The target was the NIF system FeS cluster assembly NifU N-terminal domain-containing protein from Sulfurovum.

Target sequence: MIEVKDFKTHGYNVTNEQAGMLNEHYHNPKNRWALQEYNARGIGRNPSNYGQFDLFLLIDDQGSIENVGYEFNGCPTISFVASIYTEEMKGTSLEEALKTAQVSLEEMAAQDNCEECTQMILLAFLGAYENYQNRKNNIDEEYGLKMIENNPSFANQTCG

Starting nanobody, numbered sequentially along the chain: EVQLVESGGGTVQPGGSLRLSCEVSGTIFNIIIMGWDRQAPGKQRELVATIGRFGKTDYADSVKGRFAISRDKDKNTVYLEMNNLKPEDTAVYYCDVIEFDSSRGTFHHSWGQGTQVTVSS

Every structure and every change in binding came from computation, not measurement.

We begin with F100Y in the binder's CDR3, where the phenylalanine rested against target T77, F80 and V81. Per the model, binding moved neither up nor down from the starting design, which remained the template. The tyrosine kept F80 and hydrogen-bonded to the T77 backbone but lost V81, perhaps an even trade.

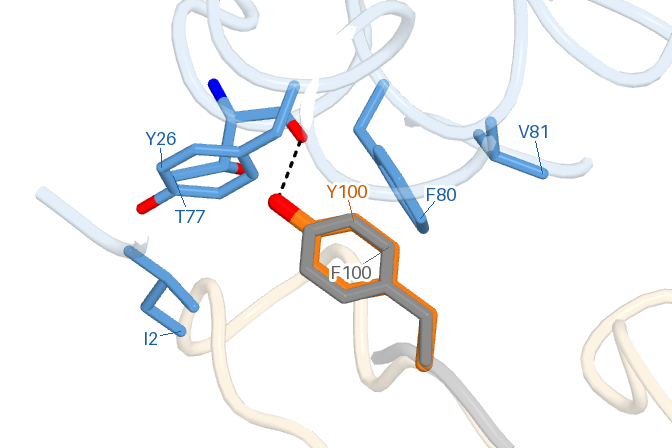
Binder F100Y near target T77, F80 and V81, with the old side chain gray, the new one orange and target residues blue. These views use one predicted model apiece and draw its polar contacts as dashes; the description keeps to bonds found in a majority of the models.

The next design combined F29Y, F54S and G105P. In CDR1, F29 lay against target V81, Y85 and L122, among others; in CDR2, F54 nestled among Y85, E88, M89, T92, A97 and T100; in CDR3, G105 grazed T77. The prediction was a large loss in affinity, and the template stood. No reliable pose emerged. Removing the well-packed F54 ring was a plausible cause, though the three replacements could not be separated.

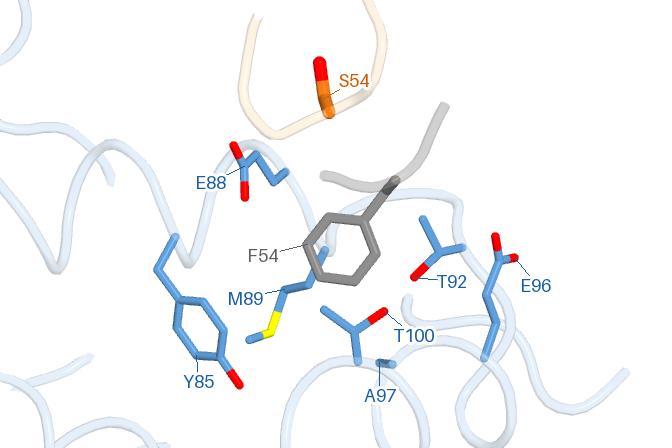
Binder F54S with target Y85, E88, M89, A97 and T100.

Then came I28R in CDR1, where isoleucine touched target E107 and bonded to it through its backbone. This variant looked, computationally, like a far better binder and became the template. The pose shifted: R28's backbone bonded to target N113, binder N30 and R53 gained contacts with Y85, and F29 left V81, Y85 and T118. The arginine formed no salt bridge, so the benefit may have come from reseating the binder.

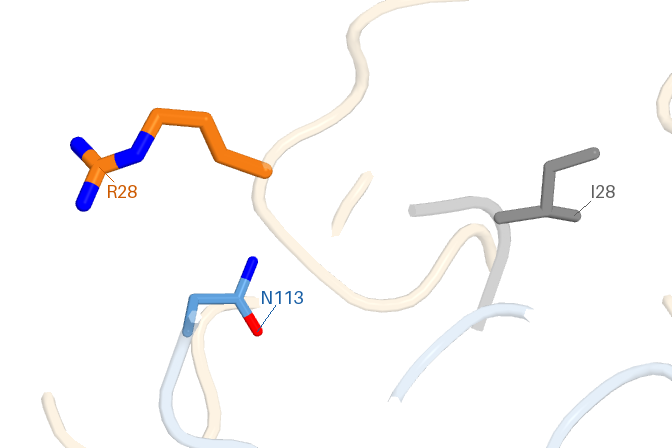
Binder I28R near target N113, with the old binder laid onto the new pose.

R53S, D58T, S102E and G105F arrived together. In CDR2, R53 contacted target Y85, E88, T100 and S104 and formed a salt bridge with E107, while D58 had no steady partner. In CDR3, S102 touched T77, E115 and C117, and G105 only brushed I2 and T77. This design was likely a better binder, the model said, and all four were carried forward. F105 now lay against target I2, Y26, T77 and F80, and E102 hydrogen-bonded to the backbone of E116, C117 and T118. S53 kept Y85 and E88, and T58 stayed free. The added ring and backbone bonds may have outweighed the lost salt bridge, but no replacement was isolated.

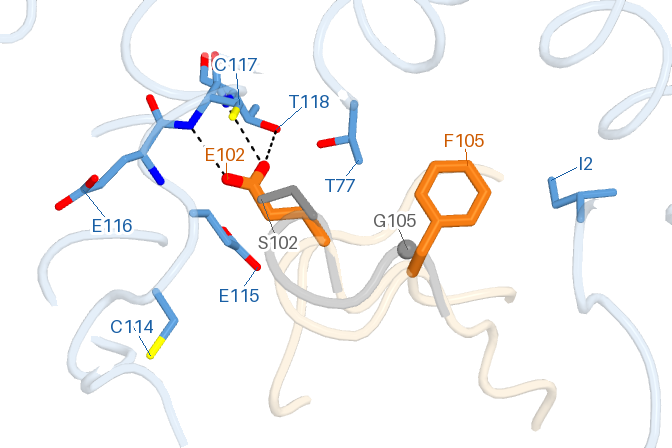
Binder S102E and G105F with target I2, T77 and C114 through T118.

H109Q replaced a CDR3 histidine that leaned on target Y12 and V14. Modelled binding held about level, so the template stayed. Glutamine exchanged that packing for a hydrogen bond to the V14 backbone, apparently of similar worth.

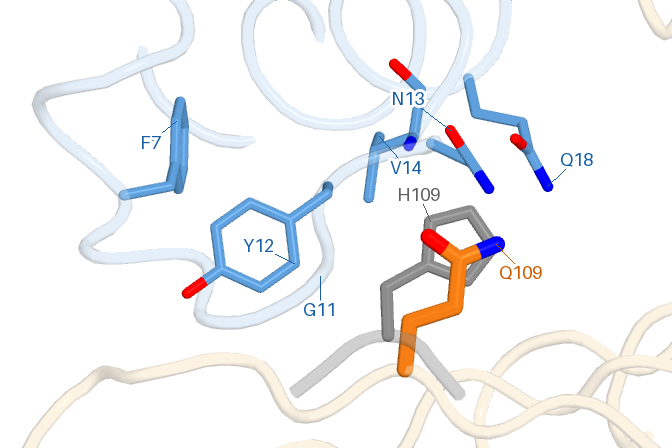
Binder H109Q beside target Y12, N13 and V14.

F54L changed the CDR2 ring that now sat among target Y85, E88, M89, A97, T100 and L122. The computed result was a steep drop in affinity, and the design was dropped. Leucine retained most neighbors but lost A97 and L122, and binder D74 lost its salt bridge to target K99. As with serine earlier, a smaller side chain probably left this hydrophobic pocket underfilled.

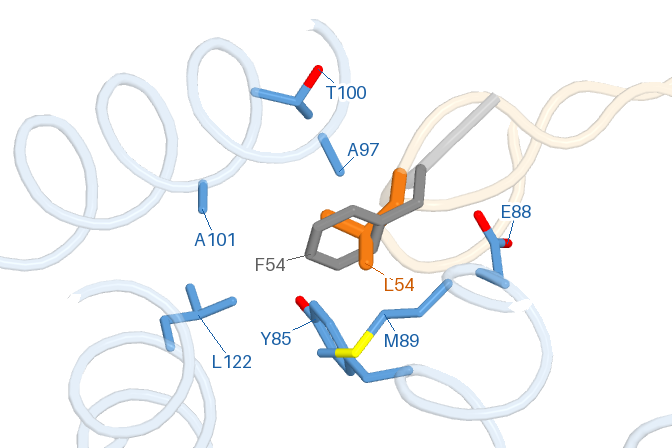
Binder F54L among target Y85, M89, A97, T100 and L122.

With I98Q, the change fell on a CDR3 isoleucine packed against target Q18. The variant looked like a worse binder in the model and was set aside. Glutamine found no steady partner, and binder W111 lost target Y12, suggesting that compact nonpolar packing served better here.

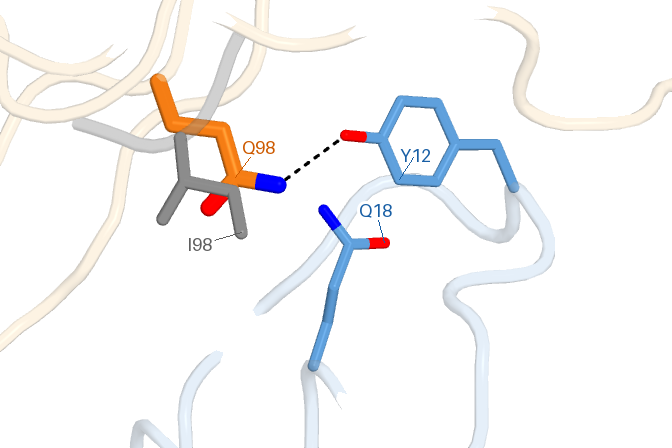
Binder I98Q near target Y12 and Q18.

I31V shortened a CDR1 residue with no lasting target contact. It was predicted to be on par with the template, which stayed. Valine made no steady contact either, so the missing methyl group probably mattered little.

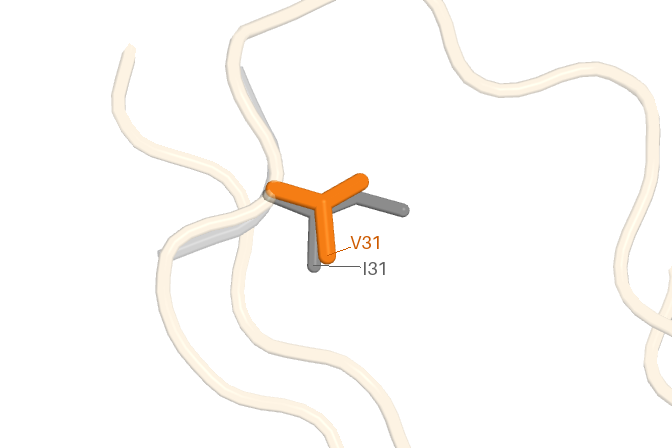
Binder I31V, with no target residue close enough to draw.

Another design joined N30T, K56G and H109Q. Binder N30 hydrogen-bonded to target Y85 and E115, K56 rested on E88, and H109 on Y12 and V14. Per the model, binding moved downward, leaving the template unchanged. T30 bonded to E115 but lost Y85, while G56 and Q109 hardly reached the target. Since H109Q alone had been neutral, suspicion fell on the other two, or on the combination.

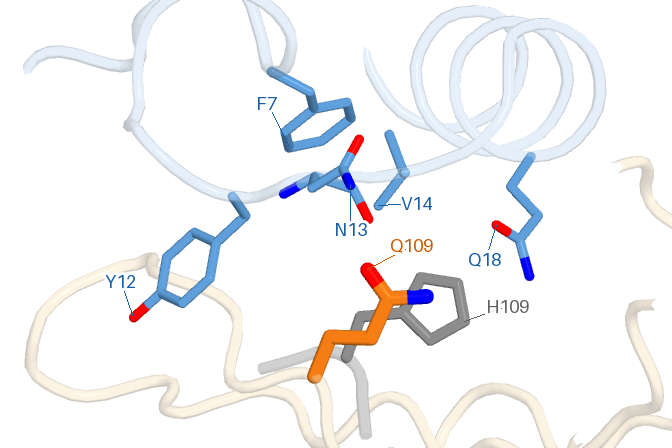
Binder H109Q with target Y12, V14 and Q18.

K56Y, on its own, replaced the CDR2 lysine lying against target E88. A large loss in affinity was predicted, and it was not kept. Tyrosine still touched E88, so the contacts did not explain the drop. Like glycine, though, it removed a positive charge beside an acidic residue.

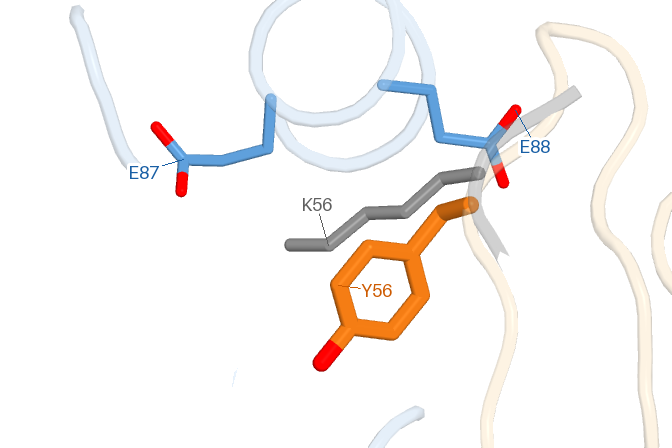
Binder K56Y beside target E87 and E88.

Next were I32L, I33L and F107L. In CDR1, I32 skimmed target L22 and E88, and I33 touched M21; in CDR3, F107 covered I2, V4, F7, L22 and F80. The model made this a better binder, and it became the template. L32 settled against target L22 and F80, L33 moved to Q18, and L107 exchanged F7 for A19. Binder D96 also gained a hydrogen bond to Q18, and I98 reached L22. Together, the leucines seemed to fit this largely nonpolar surface more closely.

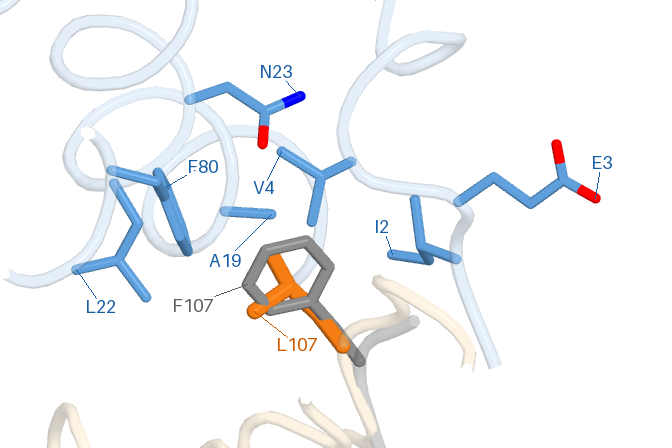
Binder F107L among target I2, V4, A19, L22 and F80.

L32Y, I98Y and L107H altered the same region. Binder L32 touched target L22 and F80, I98 touched Q18 and L22, and L107 touched I2, V4, A19, L22 and F80. The design was likely a far poorer binder by prediction, and the template held. The pose shifted. Y32 added I84 and Y98 bonded to Q18, but both Y98 and H107 lost L22, and H107 also lost I2 and A19. These more polar rings probably disrupted the hydrophobic packing, with individual blame unresolved.

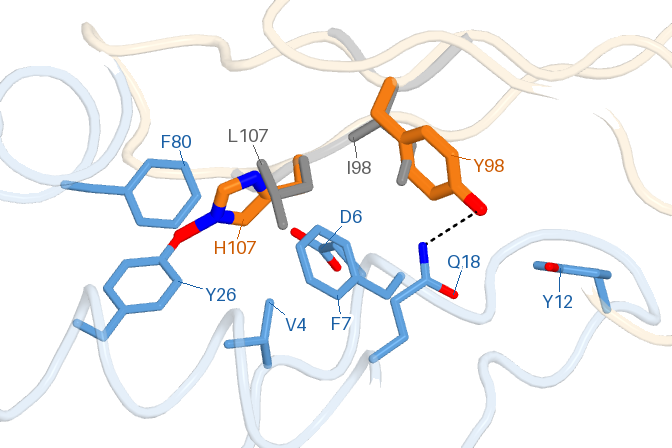
Binder L107H and I98Y with target V4, Q18 and F80.

S53D changed the CDR2 serine that touched target Y85 and bonded to E88 through its backbone. Computed binding barely moved, and serine was retained. Aspartate kept the backbone bond and traded Y85 for a hydrogen bond to target S104. Arginine had made that backbone bond too, which may explain the position's tolerance.

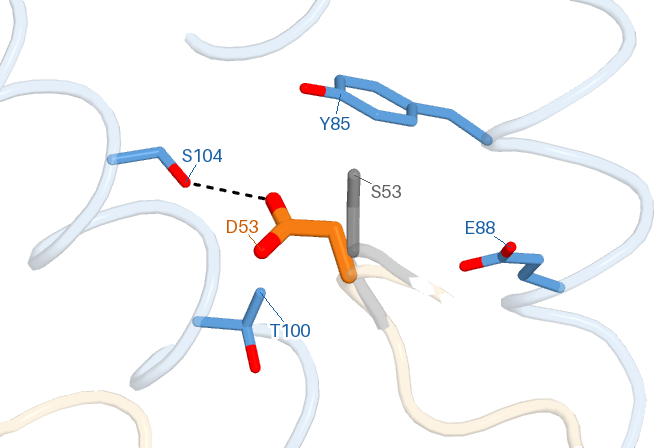
Binder S53D with target Y85, E88, T100 and S104.

L107M replaced the CDR3 leucine set among target I2, V4, A19, L22 and F80. Affinity was predicted to be essentially unchanged, so the template stayed. Methionine lost F80 but kept the rest, and its backbone paired with target E3 and K5. Another flexible, nonpolar side chain apparently served equally well.

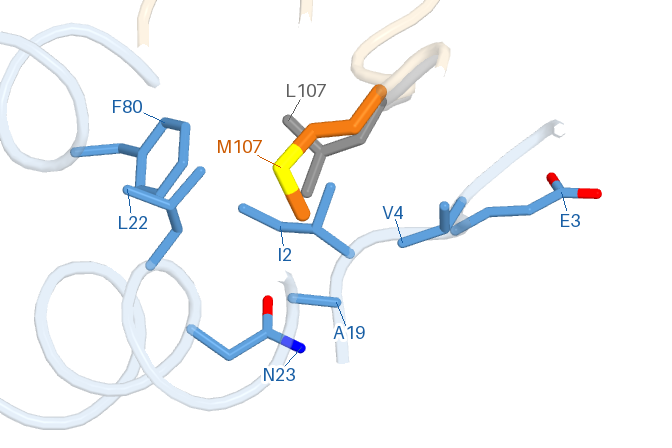
Binder L107M among target I2, E3, V4, A19 and L22.

F29Y, N30Q and L32I all fell in CDR1. F29 contacted target Q111 and N113; N30 contacted Y85, M108 and E115; and L32 contacted L22 and F80. The variant looked like a worse binder in the model and was not adopted. Q30 preserved its contacts, but Y29 only grazed the target and I32 lost L22, making those two the likelier causes.

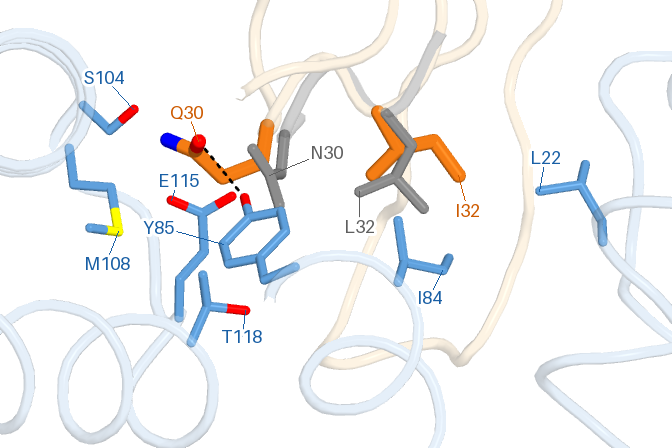
Binder N30Q and L32I with target L22, Y85, M108 and E115.

The best design overall therefore carried I28R, I32L, I33L, R53S, D58T, S102E, G105F and F107L. It was predicted to bind far better than the start, with a confidently modelled interface.

Final sequence: EVQLVESGGGTVQPGGSLRLSCEVSGTRFNILLMGWDRQAPGKQRELVATIGSFGKTTYADSVKGRFAISRDKDKNTVYLEMNNLKPEDTAVYYCDVIEFDESRFTLHHSWGQGTQVTVSS

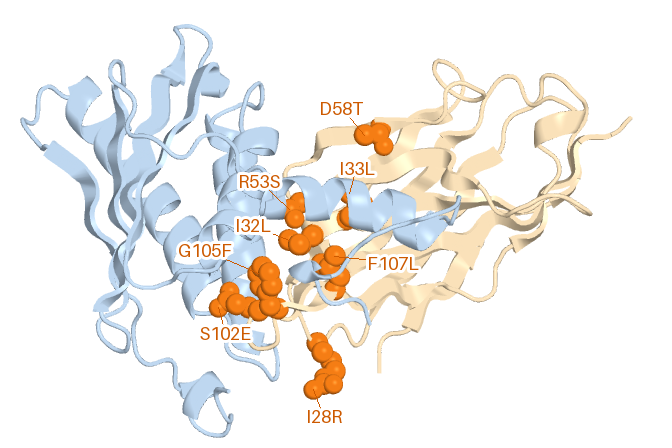
The final complex, with the target pale blue, the binder pale orange and the changed side chains as orange spheres.

So what did this target want? The predictions favored phenylalanine at binder position 54, filling the pocket by target Y85, M89 and A97. They favored nonpolar cover around target L22 and F80, from binder L32, I98, F100, F105 and leucine or methionine at 107. Around these, the preferred pose came with binder R28, and had N30 bonded to target Y85, K56 beside E88, and E102 holding the backbone from E116 to T118, though some of these were only tested in groups. Binder positions 31, 53, 100 and 109 tolerated the single replacements tried. The predictions argued against shrinking F54, giving up K56, or placing polar side chains at 98 and, less certainly, 107.